# Design review: an antibody Fv against a DUF5678 protein

The target was a DUF5678 domain-containing protein from the TACK group of archaea; the sequence used may represent one domain of it.

Target sequence: MAVTQDFNWITQRYPELQRKYPSRYIAVKNGKVVASGRDFGKVYDAAVRRVKKDFVTGYILSGEPFVLDTRLQHLHYTV

Its binding site spanned helices, strands and loops and was rich in lysine and arginine. The binder was an antibody Fv.

Starting design: VH: QVQLQESGAGLVKPSETLSLTCGVAGGSISNHYWSWIRQPPGKGLEWIGEINNKGNTSYNPSLKSRVTISVDTSKSQFSLKLSSVTAADTAVYYCARAGGNKDLDDYFVYWGQGTLVTVSS VL: DIQMTQSPSILSASVGDRVTITCRASQSVLEFLAWYQQKPGKAPTLVIYDASKLQSGVPSRFSGTESGTEFTLTISSLQPDDFATYYCQQANEAPWTFGQGTKLEIK

Structure prediction before any mutation:
């Protein structure tokens, strides 16, 4: 339930996220970015330290998406 | 060890385009993030923008309409063009690379020596 | 944009002093903050990353701490080589923004 809200939060705010985190991984919990960076492992480890579990990770493409569903292919749930 | 060097004209007239090139030696241009950062004389640092080796860019919103950053992997170079310059664009311009590993890839670890560009009539 | 505010702007100190420079972010940047040292005519060099981690080759007299949105750089016993301008920089949200700098001068 909270995971679905965070997926929706990311998709609804994708243009804003592209400005703030271009070509970066982010971790999101409860509508808040709790970690970001260029390296997935670092972002994942930081998210675990700060919020433990039940967060979404994703990669934010720079610029406009080339293919309609490309933005969503980079979203993953972590328990 | 990677080494970066800025080159280009040190004097640019108002309304013209500032053009700089950063040469990369001692390391691969691939799989890294490359940035331009500037510092007006006696003032602080301002991030201009970045590019990766696939040509993906992001720019400081304050400059976005005037900035183009490009990469030439065959020459191991990346470039800055800043259009419609004014005296406010007078600064030392640095090229920089992110650290390239898990811990340091979010920070500017390798810097060129910097080149002063003066915008004057 | 996240504004980074450093204090003091200028700090006068003697060799052997313990000095502290602060940097405050206008909103959370988590631990994603760096400190750079810059000497006149030279490019900045990375001193601290991730708020508190020491870059390779930097003397252990340098340390960084964080509390909420406030970050500190501490030099425990100032050496002649440490007189420089120091900048903080946040790496949490683009655009990547720097503090205005703190010039550390010999008293």
């Amino acid at each position: 339930m909270a995971v679905t809200q965070d997926f929706n939060w990311i998709t609804q705010r994708y243009p804003e996220l592209q400005r703030k985190y271009p070509s970066r991984y982010i971790a999101v919990k409860n509508g808040k970015v709790v970690a970001s960076g260029r390296d997935f492992g670092k972002v994942y480890d930081a998210a675990v330290r700060r919020v433990k579990k039940d967060f979404v990770t994703g990669y934010i493409l720079s610029g406009e998406p080339f293919v309609l569903d490309t933005r969503l292919q980079h979203l993953h749930y972590t328990v | 060890q990677v080494q970066l060097q800025e080159s280009g004209a040190g004097l640019v007239k108002p309304s013209e385009t500032l053009s700089l090139t950063c040469g990369v030696a001692g390391g691969s241009i691939s799989n890294h993030y490359w940035s331009w950062i500037r510092q007006p004389p006696g003032k602080g640092l301002e991030w201009i923008g970045e590019i990766n080796n696939k040509g993906n860019t992001s720019y400081n919103p304050s400059l976005k309409s005037r900035v183009t950053i490009s990469v030439d992997t065959s020459k191991s170079q990346f470039s800055l063009k800043l259009s419609s310059v004014t005296a406010a664009d007078t600064a030392v311009y640095y090229c920089a690379r992110a650290g390239g590993n898990k811990d340091l890839d979010d920070y500017f670890v390798y810097w060129g020596q910097g080149t002063l560009v003066t915008v004057s009539s | 944009d996240i504004q980074m505010t450093q204090s003091p702007s200028i700090l006068s100190a003697s060799v052997g002093d313990r000095v502290t420079i602060t940097c405050r972010a206008s909103q959370s940047v988590l631990e994603f903050l760096a400190w750079y040292q810059q000497k006149p005519g030279k490019a900045p060099t990375l001193v601290i990353y991730d708020a508190s981690k020491l870059q390779s080759g930097v003397p252990s007299r340098f340390s960084g701490t964080e509390s909420g949105t406030e970050f500190t750089l501490t030099i425990s016993s100032l050496q002649p080589d440490d007189f420089a301008t120091y900048y903080c920089q946040q790496a949490n949200e683009a655009p990547w923004t720097f503090g205005q700098g703190t010039k550390l001068e010999i008293k």

Binder residues are marked VH or VL, and unmarked residues belong to the target. Numbering is sequential along each chain and follows no antibody scheme. In the starting model, VH faced R24, R38, K42 and D45, while VL reached K20, Y21, S36, R49 and R50.

All structures and binding outcomes were computational estimates, and none was measured. Each mutant was made from, and compared with, the incumbent, the best design up to that point.

## 1. VH Y33→L + VH D103→E

Applied to the starting design, VH Y33→L + VH D103→E was predicted to favor binding. In CDR-H1, leucine kept the tyrosine's packing against R38 but gave up its contacts with S23, including a hydrogen bond. In CDR-H3, glutamate bonded to K42 through its backbone, as aspartate had, and VH D106 gained packing against R38. Neither edit could be credited alone, and both were carried forward.

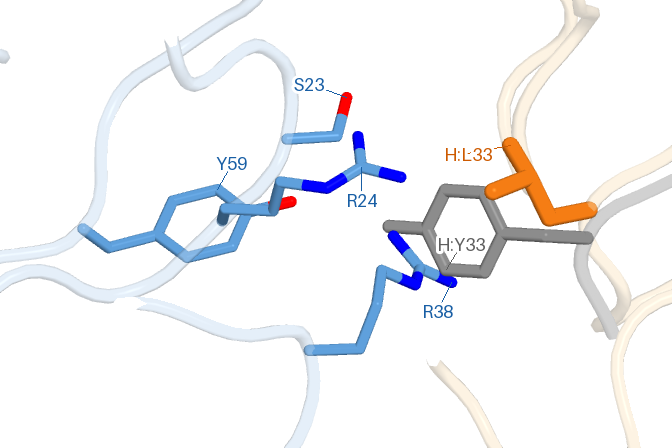
VH Y33→L near S23, R24 and R38, with the old side chain gray, the new one orange and target residues blue. In every panel, a dashed line is a polar contact in that particular model; some don't hold up in repeat predictions, and the text doesn't count them.

## 2. VH D106→A + VL F32→Y

Mutant VH D106→A + VL F32→Y showed a large predicted loss in affinity. The CDR-H3 aspartate had rested against G37 and R38, hydrogen-bonded to the R38 backbone and formed a salt bridge with K42. The CDR-L1 phenylalanine had only grazed S36, K42 and R50. The mutant could not be placed reliably. Losing the well-connected carboxylate seemed the likelier cause, though the pairing left this open.

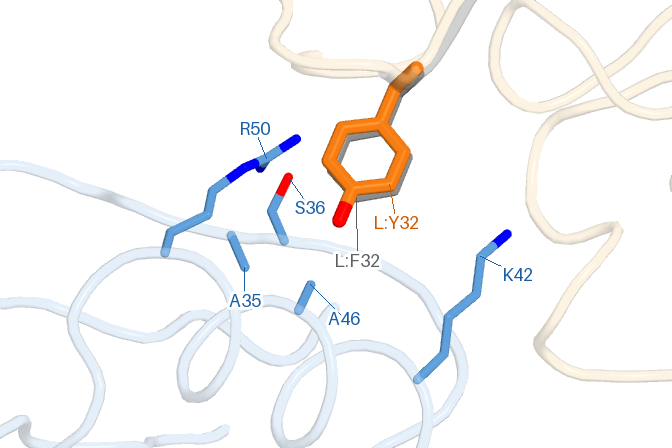
VL F32→Y, overlaid on the earlier design's pose, near S36, K42 and R50.

## 3. VH D105→P

VH D105→P against the incumbent gave a large predicted advantage to the incumbent. This CDR-H3 aspartate had packed against R38 and paired with its charge; with proline, no dependable binding geometry emerged. Proline removes a backbone NH and restricts rotation, so it may have distorted the loop just before VH D106.

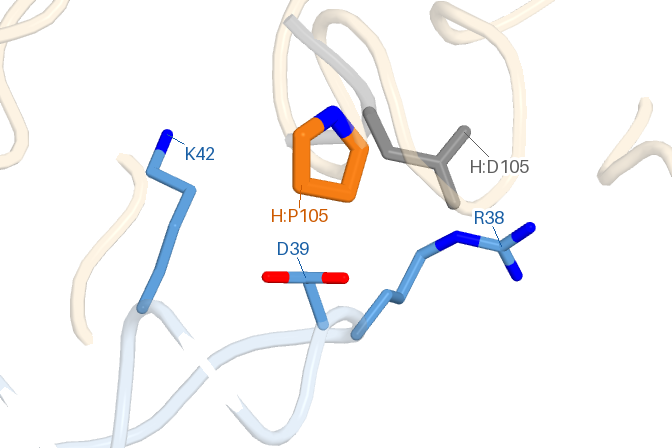
VH D105→P beside R38, D39 and K42.

## 4. VH Y107→R

The VH Y107→R mutant's predicted affinity appeared far lower than the incumbent's. The CDR-H3 tyrosine had only brushed K42, so lost contacts did not explain why the modelled complex became uncertain. Arginine may have been repelled by K42, or the ring may have supported the loop.

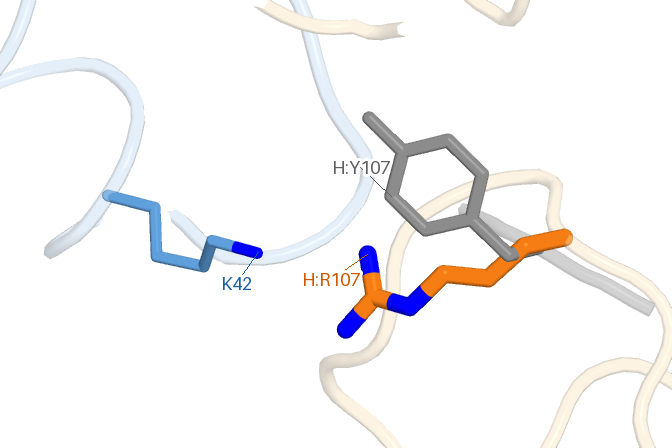
VH Y107→R beside K42.

## 5. VL A94→N

The computed interface for VL A94→N was worse than the incumbent's. In CDR-L3, both residues made a backbone-to-backbone hydrogen bond with K20 and lay against K20 and P22. The unchanged contacts offered no explanation, although a larger polar group may be costly to bury beside a proline ring.

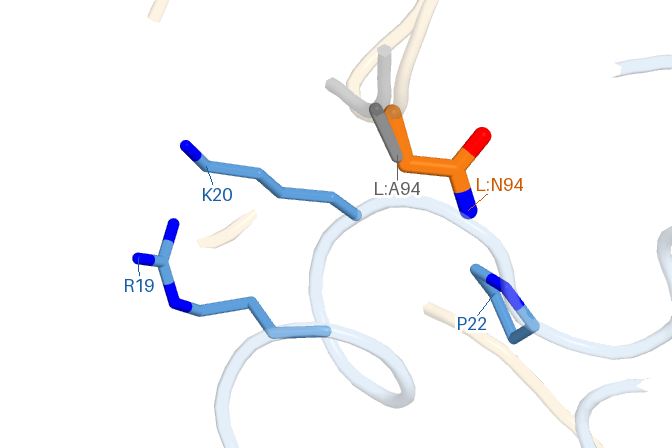
VL A94→N beside R19, K20 and P22.

## 6. VH E50→K

Applied to the incumbent, VH E50→K was predicted to disfavor binding strongly. The CDR-H2 glutamate had formed a salt bridge with R24, and the mutant had no trustworthy placement. Reversing the charge presumably turned that attraction into repulsion.

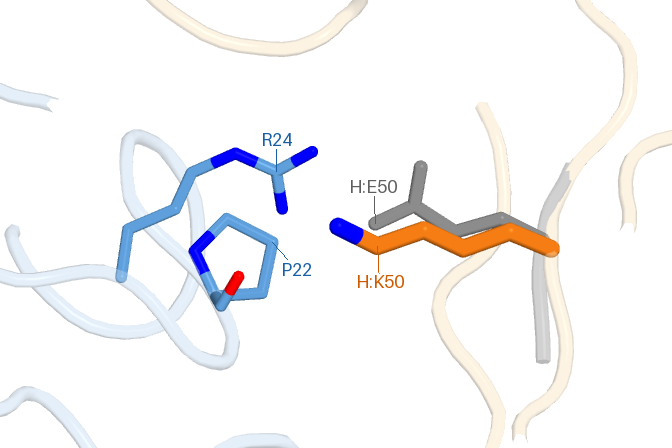
VH E50→K, overlaid on the earlier design's pose, near P22 and R24.

## 7. VH D106→W

Mutant VH D106→W showed a large loss in predicted affinity. The aspartate had fitted against G37, R38 and K42, whereas tryptophan yielded no credible complex. As alanine had also accompanied a large loss, the position seemed to need a compact, charged hydrogen-bond acceptor, which neither replacement supplied.

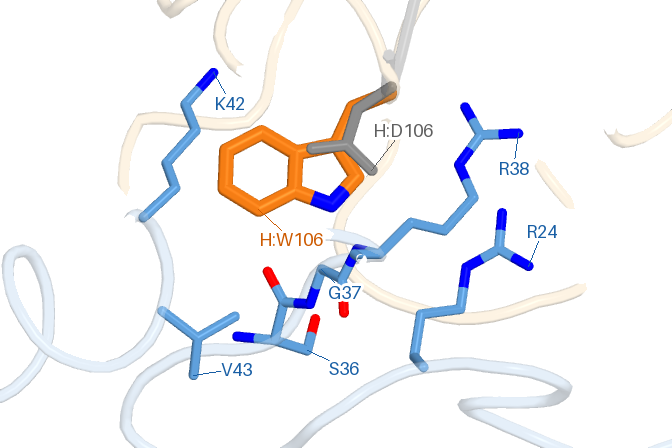
VH D106→W among R24, G37, R38 and K42.

## 8. VH N56→Q + VH D105→Y

Between VH N56→Q + VH D105→Y and the incumbent, the predicted advantage went to the incumbent. In CDR-H2, glutamine remained as marginal to S62 as asparagine had been. Tyrosine lay against R38 and D39 but could not retain the salt bridge to R38. K42 also lost its packing with VH K102 and its salt bridge with VH D106. Weaker charge pairing across CDR-H3 may have contributed, but neither edit was isolated.

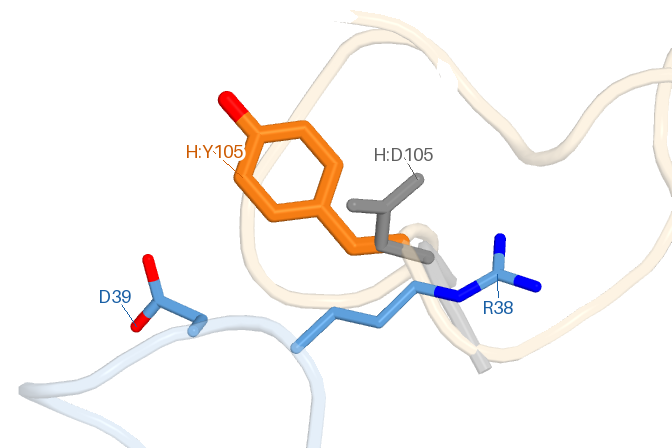
VH D105→Y beside R38 and D39.

## 9. VH S58→N + VH K102→Q

The modelled affinity of VH S58→N + VH K102→Q appeared far lower than the incumbent's. Asparagine preserved the CDR-H2 serine's contact with P22. In CDR-H3, glutamine still touched D39 but lost the lysine's packing against K42 and salt bridge with D45. New packing between VL F32 and K42 evidently did not compensate, and the missing charge pair was the main suspect.

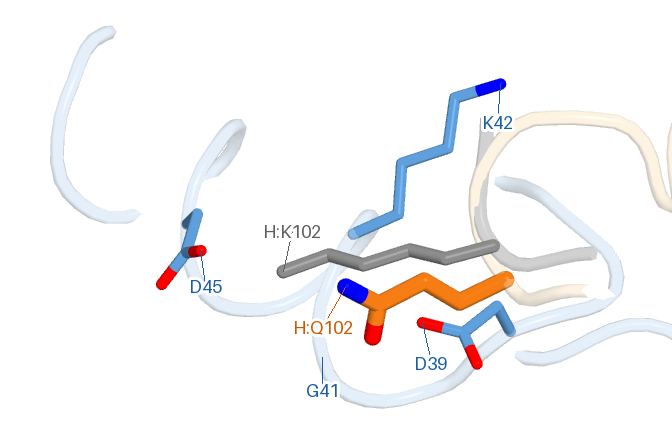
VH K102→Q beside D39, G41, K42 and D45.

## 10. VH K102→D

The predicted interface for VH K102→D was far worse than the incumbent's. Lysine had reached D39 and D45, an acidic patch on a mostly basic surface. Aspartate, which left the binding geometry unresolved, would probably be repelled there. Together with the glutamine mutant, this suggested a need for positive charge.

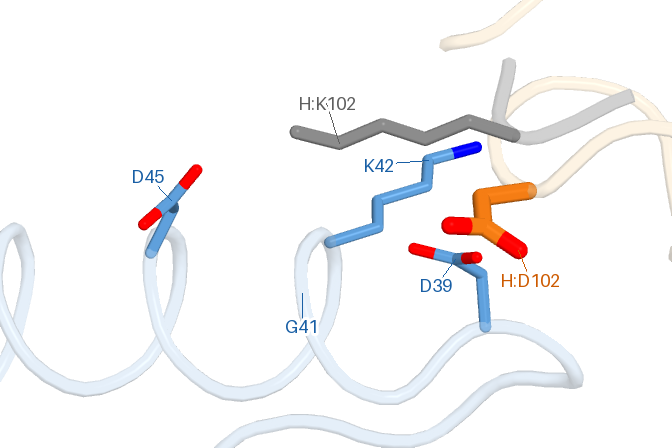
VH K102→D, overlaid on the earlier design's pose, near D39, K42 and D45.

## 11. VH L33→Y + VH D106→A

Applied to the incumbent, VH L33→Y + VH D106→A strongly disfavored predicted binding. The edits restored the original tyrosine where leucine had met R38 and again removed the carboxylate linking the R38 backbone and K42. No reliable complex resulted. The tyrosine's share was unknown, but all three mutants lacking VH D106 had fared similarly.

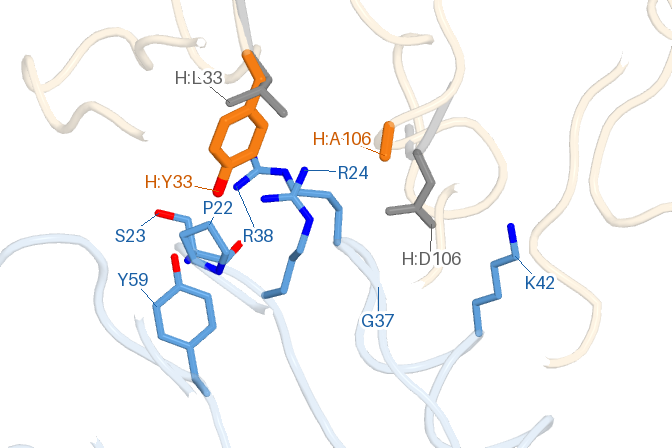
VH L33→Y + VH D106→A, overlaid on the earlier design's pose, near S23, G37, R38 and K42.

## 12. VH D105→W + VL N92→T

Mutant VH D105→W + VL N92→T showed essentially no change in predicted affinity. Tryptophan gave up the salt bridge but packed against R38 and D39, and its backbone hydrogen-bonded to R38. In CDR-L3, threonine kept the asparagine's main-chain bond to S36, while VH K102 lost its packing against K42. The new contacts may have offset the losses. Neither edit was kept.

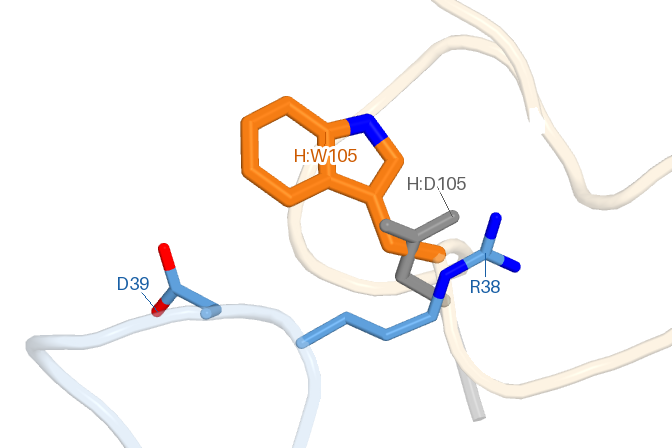
VH D105→W beside R38 and D39.

## 13. VL L30→Y

VL L30→Y against the incumbent gave the predicted advantage to the mutant. The CDR-L1 leucine had packed only against R50. Tyrosine kept that contact, reached V34 and hydrogen-bonded to the V33 backbone. Its ring probably supplied packing surface while carrying a hydroxyl within reach of the target's strand. The edit was carried forward.

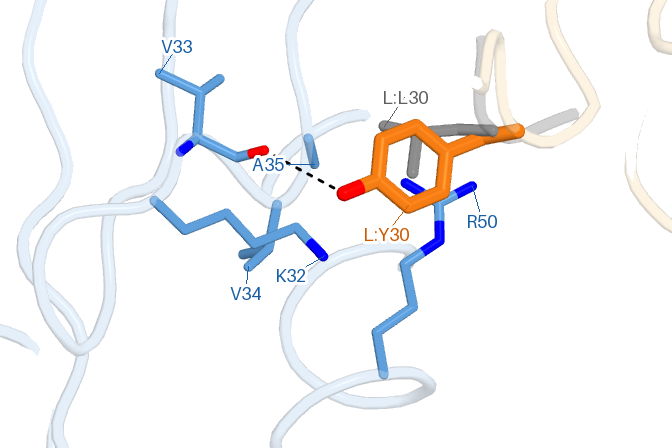
VL L30→Y beside V33, V34 and R50.

## 14. VH L33→Y + VL A94→T

The predicted affinity of VH L33→Y + VL A94→T appeared far below the incumbent's. Tyrosine added packing against S23, and VH E50 gained a salt bridge with R38. Threonine added hydrogen bonds to the R19 and K20 backbones but lost alanine's packing against K20. These mostly richer contacts did not explain the result. A branched side chain may have strained CDR-L3, but the edits were not separated.

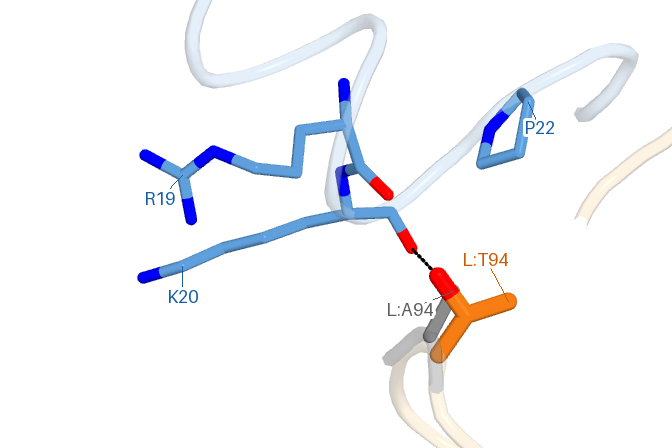
VL A94→T beside R19, K20 and P22.

## 15. VL F32→Y

The computed interface for VL F32→Y was better than the incumbent's. Phenylalanine had leaned on R50, whereas tyrosine hydrogen-bonded to both R50 and the S36 backbone. One added hydroxyl apparently tied CDR-L1 to a helix and a strand at once. The edit was carried forward, and it pointed to VH D106→A as the cause of mutant 2's loss, although the backgrounds differed.

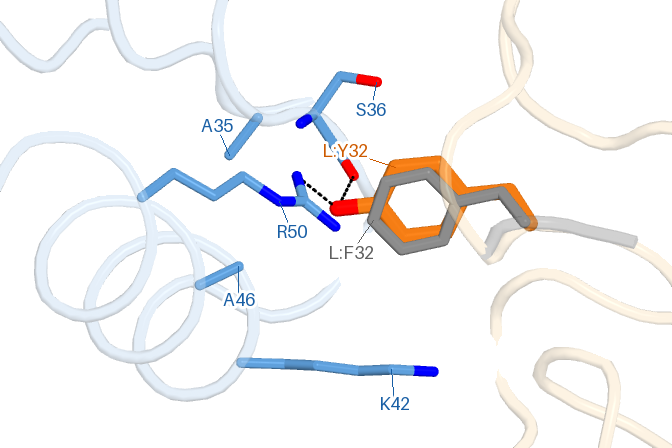
VL F32→Y beside S36, K42 and R50.

## 16. VH N56→L + VL A94→Y

Applied to the incumbent, VH N56→L + VL A94→Y was predicted to disfavor binding. Leucine made fuller contact with S62, and tyrosine added packing against R24 and a hydrogen bond to R38. Around them, R24 switched its salt bridge from VH E50 to VH D106, VH S58 left P22, and VH K102 exchanged packing against K42 for a backbone hydrogen bond. The bulky ring may have displaced useful contacts, though leucine could also have contributed.

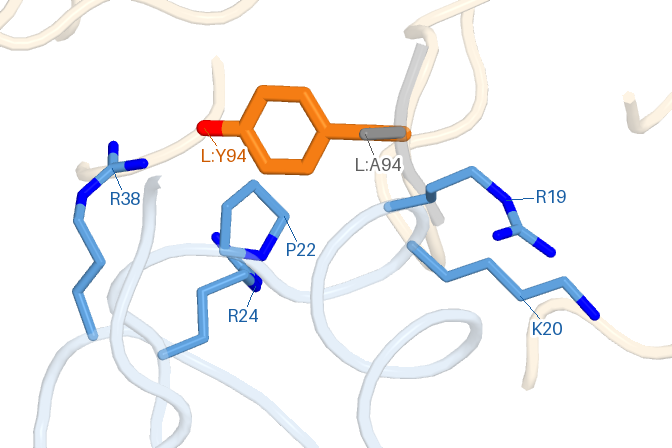
VL A94→Y among K20, P22, R24 and R38.

## 17. VH L33→H

Mutant VH L33→H showed about the same predicted affinity as the incumbent. Histidine lay against R38 as leucine had. The salt bridges from VH D105 to R38 and VH D106 to K42 disappeared, suggesting that the value of VH D106 extended beyond its charge pair. Leucine was retained.

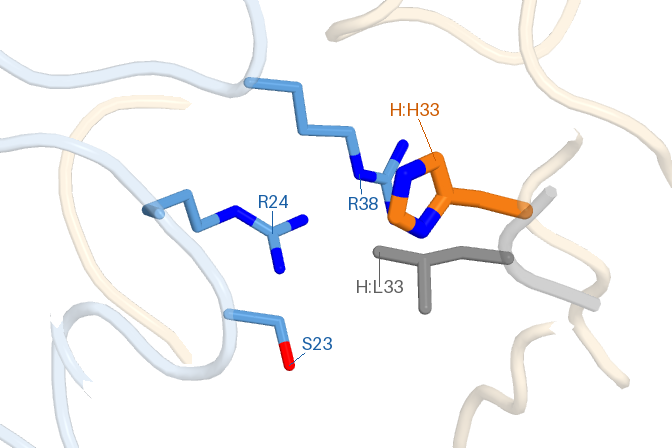
VH L33→H beside S23, R24 and R38.

## 18. VH S58→N

VH S58→N against the incumbent was a tie in predicted binding. Asparagine kept the P22 contact and added a hydrogen bond to S23, while VH K102 gained contact with G41. The new bond may merely have replaced one to water. The edit was not kept, but its neutrality further implicated VH K102→Q in mutant 9.

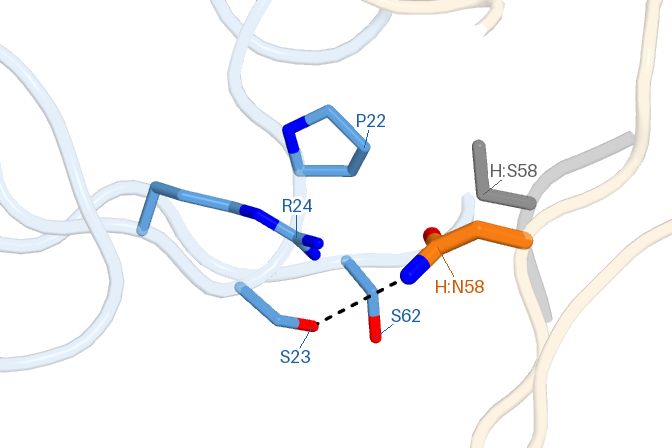
VH S58→N beside P22, S23, R24 and S62.

## The final design and the target's preferences

The best design was mutant 15, carrying VH Y33→L + VH D103→E + VL L30→Y + VL F32→Y. Its predicted binding was far better than the starting design's, and its interface was modelled with confidence.

Final design: VH: QVQLQESGAGLVKPSETLSLTCGVAGGSISNHLWSWIRQPPGKGLEWIGEINNKGNTSYNPSLKSRVTISVDTSKSQFSLKLSSVTAADTAVYYCARAGGNKELDDYFVYWGQGTLVTVSS VL: DIQMTQSPSILSASVGDRVTITCRASQSVYEYLAWYQQKPGKAPTLVIYDASKLQSGVPSRFSGTESGTEFTLTISSLQPDDFATYYCQQANEAPWTFGQGTKLEIK

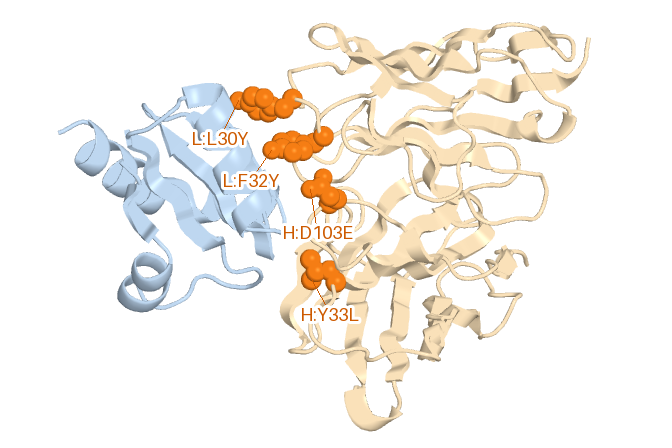
The whole final complex, with the target pale blue, the binder pale orange and side chains that differ from the start as orange spheres.

The predictions favored charges matched to their local partners: VH E50 at R24, a compact VH D106 at the R38 backbone and K42, and a positive VH K102 at D45. VL E31 paired with R49 and R50, and VL D50 with K42, though neither was varied. The clearest gains came from tyrosines at VL 30 and VL 32, which contacted R50 and hydrogen-bonded to the target's backbone.

The models also favored a small alanine at VL 94 and leucine or histidine at VH 33, and they tolerated asparagine at VH 58 and, in one paired mutant, tryptophan at VH 105. They argued against reversing the charge of VH E50 or VH K102, replacing VH D106, placing proline at VH 105 or arginine at VH 107, and enlarging VL A94, even where the larger residue made more contacts.